Side-chain edits in a nanobody designed against ribosomal protein bS18

The site on bacterial small ribosomal subunit protein bS18 posed a problem of mixed chemistry. Across its loops and helices, flexible, positively charged arginine and lysine side chains lay among small and aliphatic nonpolar residues. A binder had to cover nonpolar surface while accommodating charges that are costly to remove from water. All structures and binding effects described here were computed, and none was measured.

Target sequence: MPVQRKRRIKLCPLCADGVREVDYKDVNRLRRFTSDRGKILPRRVTGVCAFHQRSLSRAIKRAREMALLPYVMQ

Starting nanobody (VHH, 118 residues): QVKLEESGGGLVQAGGSLRLSCAASGRTFSISTMGWFRQTPGKERELVAAIVIIIRFTHYADSVKGRFTISRDNAKSTVYLQMNSLKPEDTAVYYCAALDYETDKDYWGPGTQVTVSS

In silico complex, binder last:
Amino acid sequence: MPVQRKRRIKLCPLCADGVREVDYKDVNRLRRFTSDRGKILPRRVTGVCAFHQRSLSRAIKRAREMALLPYVMQ
Amino acid sequence: QVKLEESGGGLVQAGGSLRLSCAASGRTFSISTMGWFRQTPGKERELVAAIVIIIRFTHYADSVKGRFTISRDNAKSTVYLQMNSLKPEDTAVYYCAALDYETDKDYWGPGTQVTVSS
């Protein structure tokens, strides 16, 4: 058993991949965390930790601003 | 409260296979992710495999990719680790873990010993 619970982050998919700040240019990764309509998926669905949810939200917003991702898809 | 119970551990020859099971019970509605960690004496535990419950994203440690497969049973709150082509270095205590996304609390099973003899 681990001595400190702060290291439980590795169950988060982004923690497990060693990601710190989500790269807004990594469109394939960002698409995995958005719905088919382009909305950011909630943490209960994706298993992302609170830290990475904030990073993901910033990256998706920036990708939309840079026209790398659509705001809403049909 | 979430309770995790592992099964399937034991002694196996190198090159053999084992299937670990982890049954989750209790208040499991906010469990977002389940996975397997392993630990050998004198080392920190390491993540072996994880699966996101709803969208089924999987992650594997590099040392087990292609040999181990994590899966889940929707009808039962059960996660499996199929371990093939086992090596002596896979010898460890294997722990099931679950993350509650609402509280950030993790839950752990008691662990099951896997021993791979050469």
């Amino acid at each position: 058993m681990p001595v400190q619970r702060k290291r439980r982050i590795k169950l988060c998919p982004l923690c497990a991949d060693g990601v710190r700040e989500v790269d807004y240019k990594d469109v394939n990764r960002l698409r995995r965390f958005t719905s088919d309509r382009g909305k950011i998926l909630p943490r209960r669905v994706t298993g992302v930790c609170a830290f990475h949810q904030r990073s993901l939200s910033r990256a998706i917003k920036r990708a939309r601003e840079m026209a790398l991702l659509p705001y809403v898809m049909q | 409260q979430v309770k995790l119970e592992e099964s399937g551990g034991g002694l196996v020859q190198a090159g053999g296979s084992l299937r670990l099971s982890c049954a989750a019970s209790g208040r499991t509605f906010s469990i977002s992710t389940m996975g397997w960690f392993r630990q050998t004496p004198g080392k920190e535990r390491e993540l072996v495999a994880a699966i996101v419950i709803i969208i089924r994203f999987t992650h594997y440690a590099d040392s087990v990719k292609g040999r181990f497969t994590i899966s889940r049973d929707n009808a039962k709150s059960t996660v499996y680790l199929q371990m093939n082509s086992l090596k002596p270095e896979d010898t460890a205590v294997y722990y099931c873990a679950a993350l509650d996304y609402e509280t950030d609390k993790d839950y752990w099973g008691p662990g099951t010993q896997v021993t791979v003899s050469s």

Residues were numbered sequentially along each chain, without an antibody numbering scheme. In each trial, a script made one edit to the best nanobody so far, termed the reference, which was initially the starting design.

Trial 1. Asp106Thr removed a negative charge from CDR3, where the aspartate only grazed target Arg8. The mutant looked like a wash in predicted binding and was not retained. Threonine made no persistent target contact, and binder Val52 lost its packing on target Pro13. The aspartate probably contributed little in this pose.

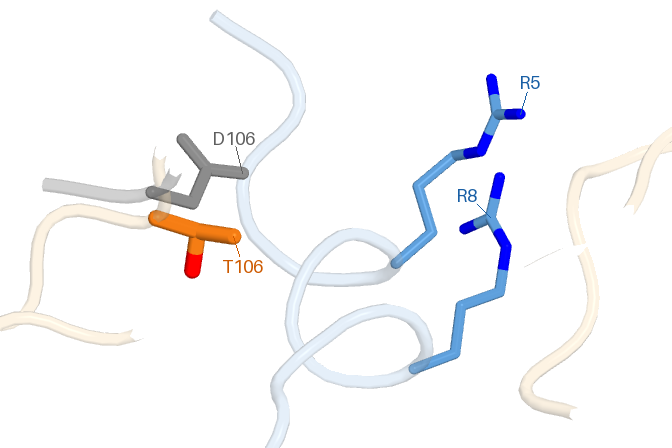
Asp106Thr with target Arg5 and Arg8; close-ups show the old side chain in gray, the new one in orange and target residues in blue. Dashes in these pictures mark polar contacts in a single prediction; the description keeps to bonds found in a majority of the models.

Trial 2. Val52Leu lengthened a CDR2 side chain that rested against target Pro13, Thr46 and Gly47. With this edit, predicted binding got worse, and valine was kept. The complex could not be modelled reliably, so no new contacts were assigned. Leucine may have been too long for the space between these small residues.

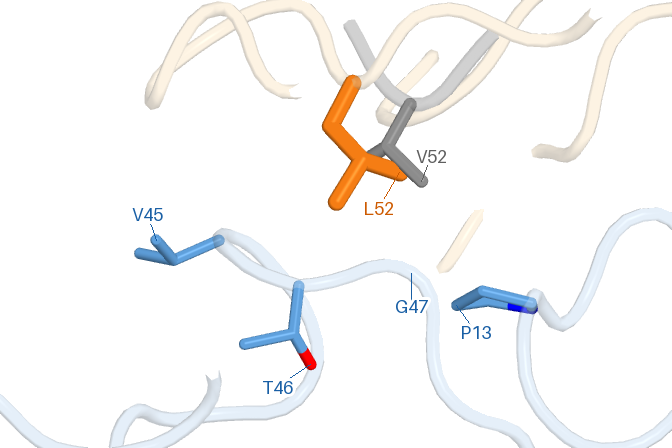
Val52Leu with target Pro13, Val45, Thr46 and Gly47.

Trial 3. Tyr101Arg replaced a CDR3 aromatic ring that lay against target Arg44. Compared with the reference, it was predicted to reduce affinity and was discarded. No dependable pose emerged. A tyrosine ring can stack on an arginine, and the edit plausibly gave up such packing while bringing like charges together.

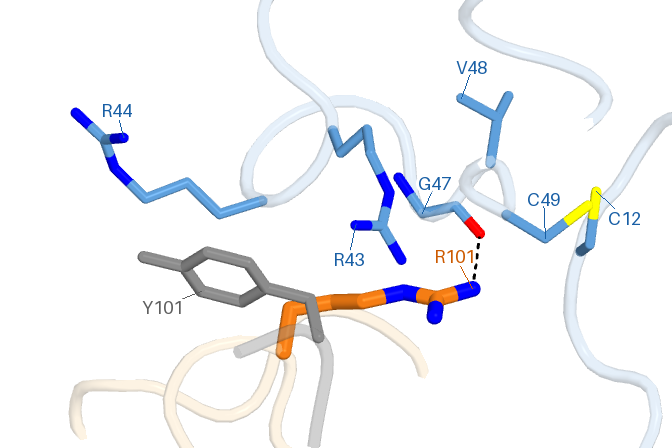
Tyr101Arg with target Arg43, Arg44 and neighbouring residues.

Trial 4. Leu99Val shortened a CDR3 residue in marginal contact with target Arg8 and Leu11. The mutant appeared equivalent in modelled binding, and the reference stood. Valine packed against target Ile9 and Leu11, but this added nonpolar contact brought no evident benefit.

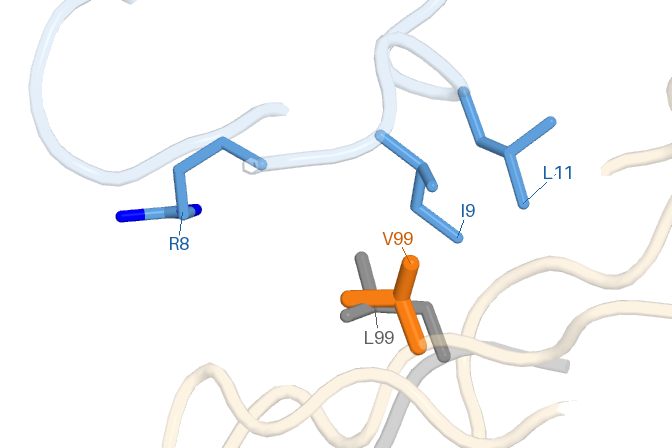
Leu99Val with target Arg8, Ile9 and Leu11.

Trial 5. Ile54Leu moved the branch point of a CDR2 side chain that contacted target Arg44 and Val45. Computed binding weakened, so isoleucine stayed. The binding geometry became uncertain. Because the two residues are alike in size and hydrophobicity, the loss suggested that shape mattered here.

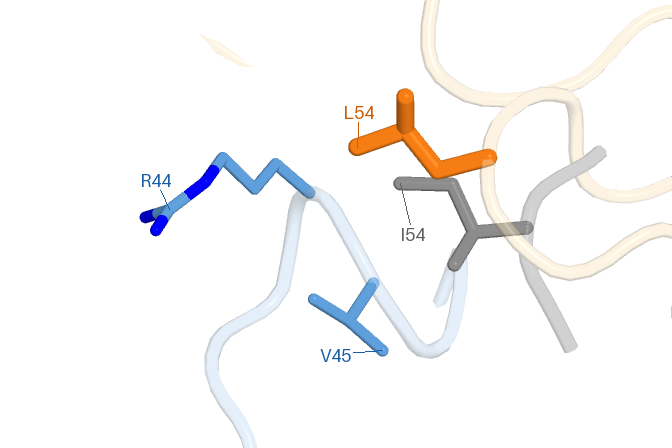
Ile54Leu with target Arg44 and Val45.

Trial 6. Val52Ile added a methyl group to the valine lying against target Pro13, Thr46 and Gly47. It was predicted to lower affinity relative to the reference and was not kept. The nanobody again could not be placed with confidence. Isoleucine preserves the branching of valine, so extra bulk was the likelier cause.

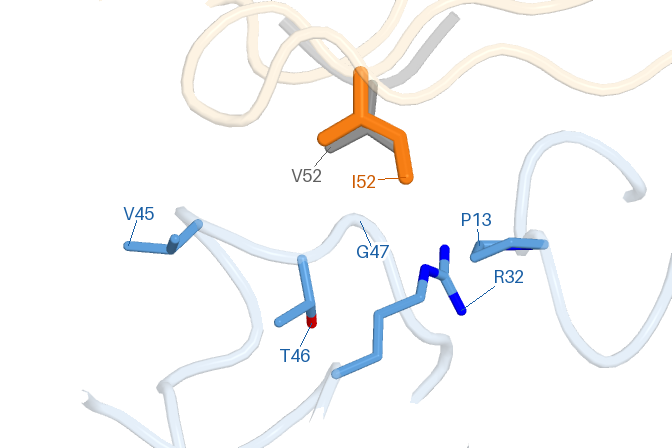
Val52Ile with target Pro13, Arg32, Val45, Thr46 and Gly47.

Trial 7. Ile55Val trimmed a CDR2 side chain that touched target Val45 and Thr46. The mutant looked neutral in the predictions and was not carried forward. Valine still reached target Val45 but no longer met Thr46, a contact that was apparently dispensable.

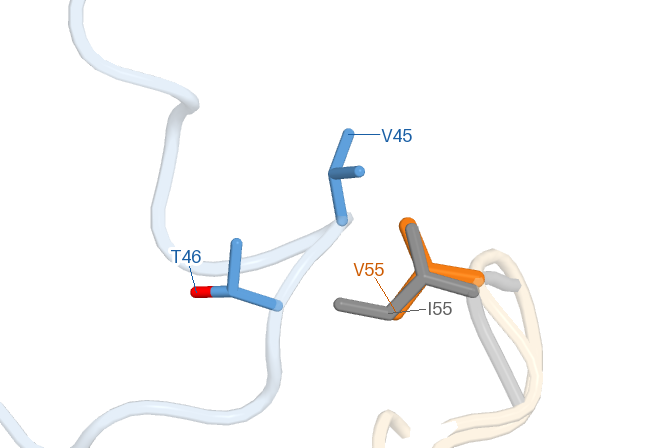
Ile55Val with target Val45 and Thr46.

Trial 8. Ala50Ser added a hydroxyl group to a CDR2 residue that brushed target Leu11. Predicted binding stayed where it was, as did the reference. Serine touched the same leucine just as lightly, and its hydroxyl found no hydrogen-bond partner on the target, which probably explained the lack of effect.

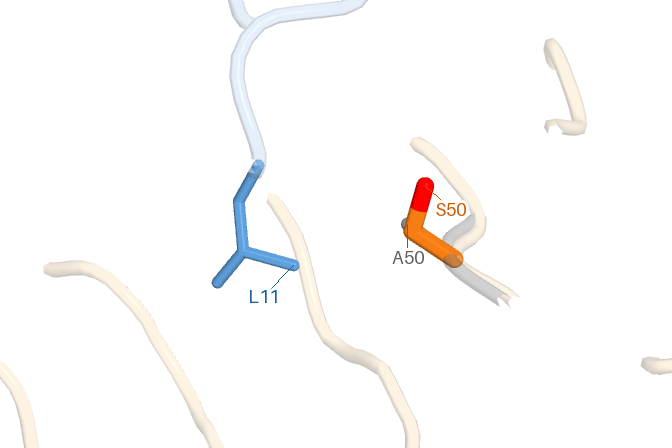
Ala50Ser with target Leu11.

Trial 9. Val52Tyr put an aromatic ring in place of the valine contacting target Pro13, Thr46 and Gly47. The edit was expected to reduce affinity against the reference and was dropped. No credible pose was obtained. As with leucine and isoleucine, crowding was a plausible explanation.

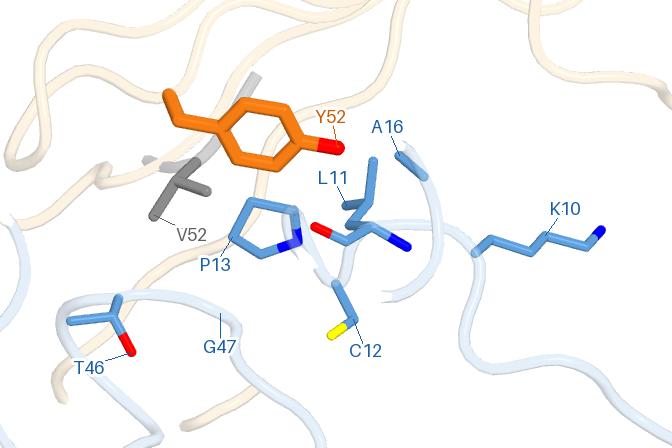
Val52Tyr with target Pro13, Thr46, Gly47 and surrounding residues.

Trial 10. Tyr101Gln exchanged the ring on target Arg44 for a neutral amide. The mutant looked like a step backward in predicted binding, and tyrosine remained. Its placement on the target was unresolved. Since glutamine carries no charge, repulsion could not explain both edits at this position, and loss of the ring was the likelier common cause.

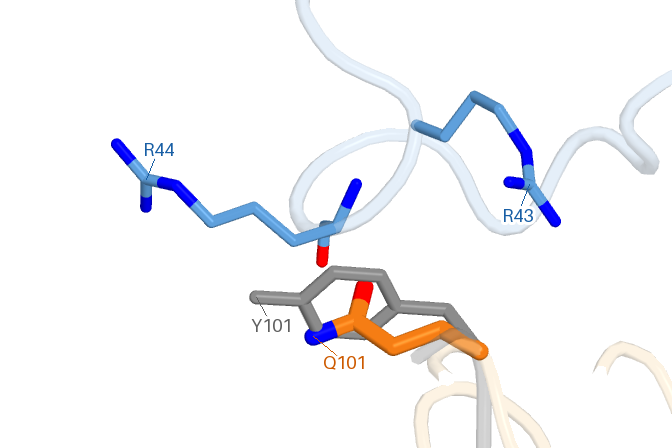
Tyr101Gln with target Arg43 and Arg44.

Trial 11. Phe57Asp introduced an acid in CDR2 where the phenyl ring had met target Arg32 and Phe33. Modelled binding was essentially unchanged, and the edit was not adopted. Aspartate formed a salt bridge with target Arg32. Elsewhere, binder Leu47 gained contact with target Ala16, and binder Ile55 lost target Thr46. The ion pair may have roughly compensated for the lost aromatic packing.

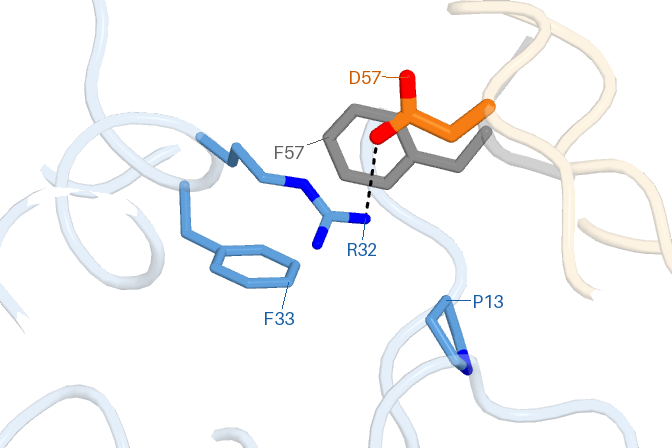
Phe57Asp with target Pro13, Arg32 and Phe33.

Trial 12. Asp106Asn neutralized the aspartate at the fringe of target Arg8 while retaining its shape. It was predicted to preserve affinity and did not displace the reference. Asparagine lightly touched target Ile9, and binder His59 gained packing on target Asp17. As with threonine, the result suggested that this charge was unimportant in the starting pose.

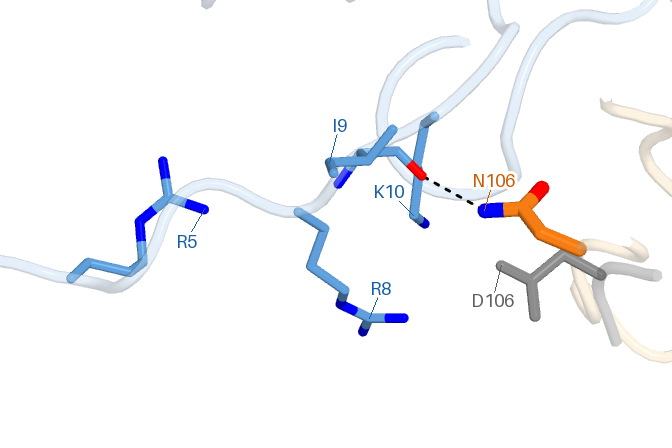
Asp106Asn with target Arg5, Arg8, Ile9 and Lys10.

Trial 13. Val52Arg placed a long, charged side chain where valine met target Pro13, Thr46 and Gly47. The mutant appeared to be a large step backward in computed binding and was discarded. It yielded no reliable complex. Arginine probably shared the crowding of the other replacements, with the added cost of a positive charge against a basic target.

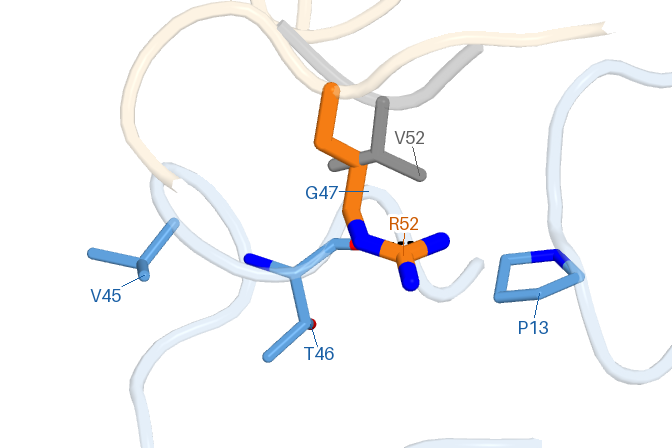
Val52Arg with target Pro13, Val45, Thr46 and Gly47.

Trial 14. Leu99Ser substituted a small polar residue for the leucine that skimmed target Arg8 and Leu11. Predicted binding got better, and this design became the reference. Serine made only slight contact with target Ile9 and Leu11, so the contacts did not explain the gain. Given the neutral result with valine, a still smaller or more polar residue may have suited the position.

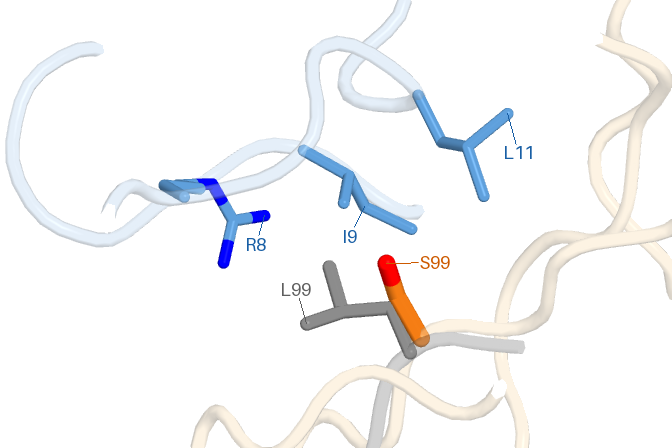
Leu99Ser with target Arg8, Ile9 and Leu11.

Trial 15. His59Ser, made on the Leu99Ser design, removed a CDR2 imidazole that packed against target Ala16 and hydrogen-bonded to both its backbone and target Asp17. The edit was predicted to reduce affinity and was not retained. Serine hydrogen-bonded to the backbone of target Pro13 and contacted Pro13 and Ala16, but no longer engaged Asp17. Binder Ile55 also lost target Val45, and binder Asp106 lost target Ile9. The shorter side chain probably could not replace the reach of histidine.

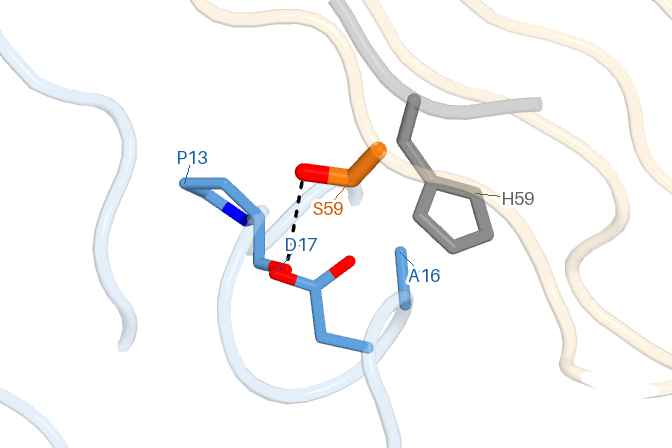
His59Ser with target Pro13, Ala16 and Asp17.

Trial 16. Ser32Asp added a negative charge to CDR1, where serine made only glancing contact with target Arg43, Arg44 and Gly47. The mutant looked like a large improvement in predicted binding and became the reference, retaining Leu99Ser. The pose shifted, with aspartate forming a salt bridge to target Lys10 and packing against Lys10 and Val45. Binder Thr33 moved from target Leu11 to Ile9 and Lys10, framework Phe37 left Leu11 and gained target Arg7, and binder Val52 lost target Pro13. The new ion pair plausibly favored this arrangement, although its contribution could not be separated from the wider repacking.

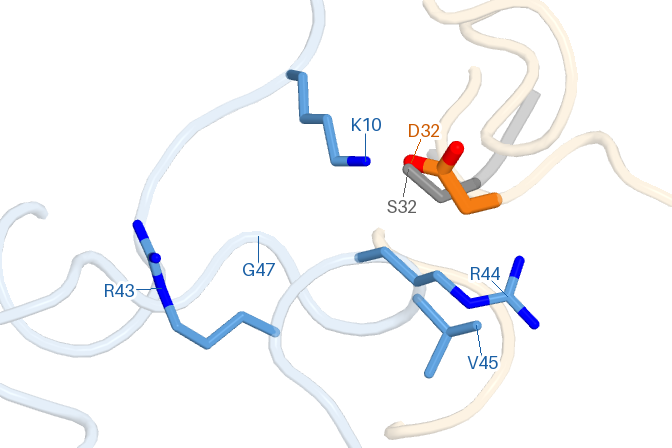
Ser32Asp with target Lys10, Arg43, Arg44, Val45 and Gly47.

Trial 17. Phe57Ile, made on the double mutant, removed a ring that now lay across target Leu11, Pro13, Ala16 and Asp17. Computed binding got much worse, and phenylalanine was kept. Isoleucine contacted target Pro13, Arg32 and Phe33 instead. Binder Glu44 lost its salt bridge to target Arg7, and binder Ile54 lost target Leu41 and Val45. The broad ring appeared to support the shifted pose, whereas aspartate had been tolerated here in the earlier one.

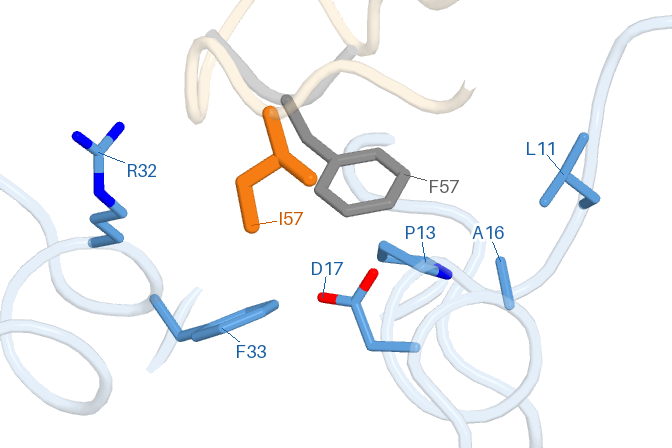
Phe57Ile with target Leu11, Pro13, Ala16, Asp17, Arg32 and Phe33.

Trial 18. Tyr101Gly deleted the side chain that now rested on target Arg44 and Val45. Compared with the reference, it was predicted to weaken binding and was discarded. Glycine only grazed target Lys10 and Arg44. Binder Asp104 gained a backbone hydrogen bond to target Arg8, but packing was lost between binder Asp32 and target Lys10, binder Ile54 and target Leu41, and binder Phe57 and target Leu11. Loss of the ring was again the likely cause, perhaps compounded by a more flexible loop.

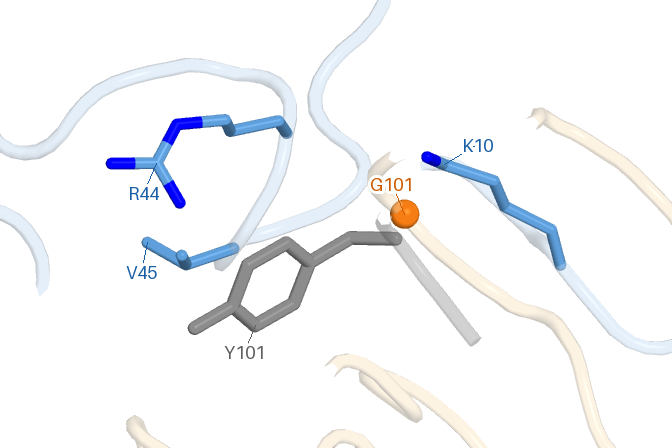
Tyr101Gly with target Lys10, Arg44 and Val45.

The best design overall came from trial 16 and carried Ser32Asp and Leu99Ser. It was predicted to bind far better than the starting design, with a confidently modelled interface.

Final nanobody: QVKLEESGGGLVQAGGSLRLSCAASGRTFSIDTMGWFRQTPGKERELVAAIVIIIRFTHYADSVKGRFTISRDNAKSTVYLQMNSLKPEDTAVYYCAASDYETDKDYWGPGTQVTVSS

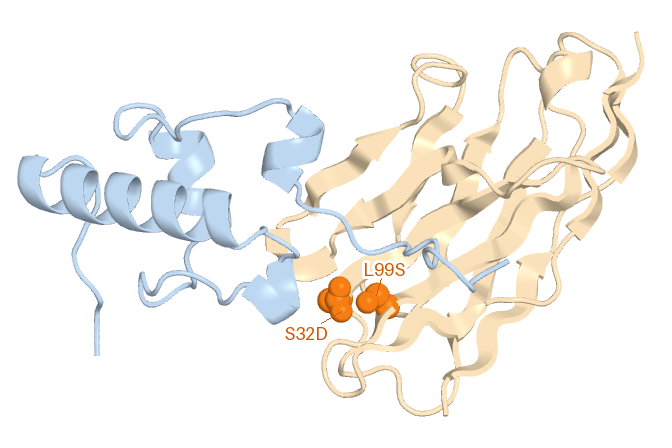
The final complex, with the target in pale blue, the binder in pale orange and side chains that differ from the start as orange spheres.

The predictions favored acidic side chains positioned to pair with the target's basic residues. Binder Asp32, which gave the largest gain, paired with target Lys10. In the final model, binder Glu44 also paired with target Arg7, binder Glu102 with target Arg44, and binder Asp104 and Asp106 with target Arg8, although these pairs were not tested by edits in that pose. A small polar residue was favored at binder position 99, where serine ultimately hydrogen-bonded to target Arg8. An added salt bridge did not guarantee a gain, as Phe57Asp showed.

The nonpolar part of the site favored specific shapes: an aromatic ring at binder position 101 against target Arg44 and Val45, another at 57 across target Leu11, Pro13 and Ala16, isoleucine at 54 against target Leu41 and Val45, and a compact valine at 52 beside target Thr46. Histidine was preferred to serine at binder position 59. The predictions argued against removing either ring in the final pose, changing the branching at 54, or adding bulk, especially positively charged bulk, at 52. Positions 52, 54 and 59 were probed only before the pose shifted, as were the tolerant positions 50, 55 and 106, so their preferences were less certain for the final interface.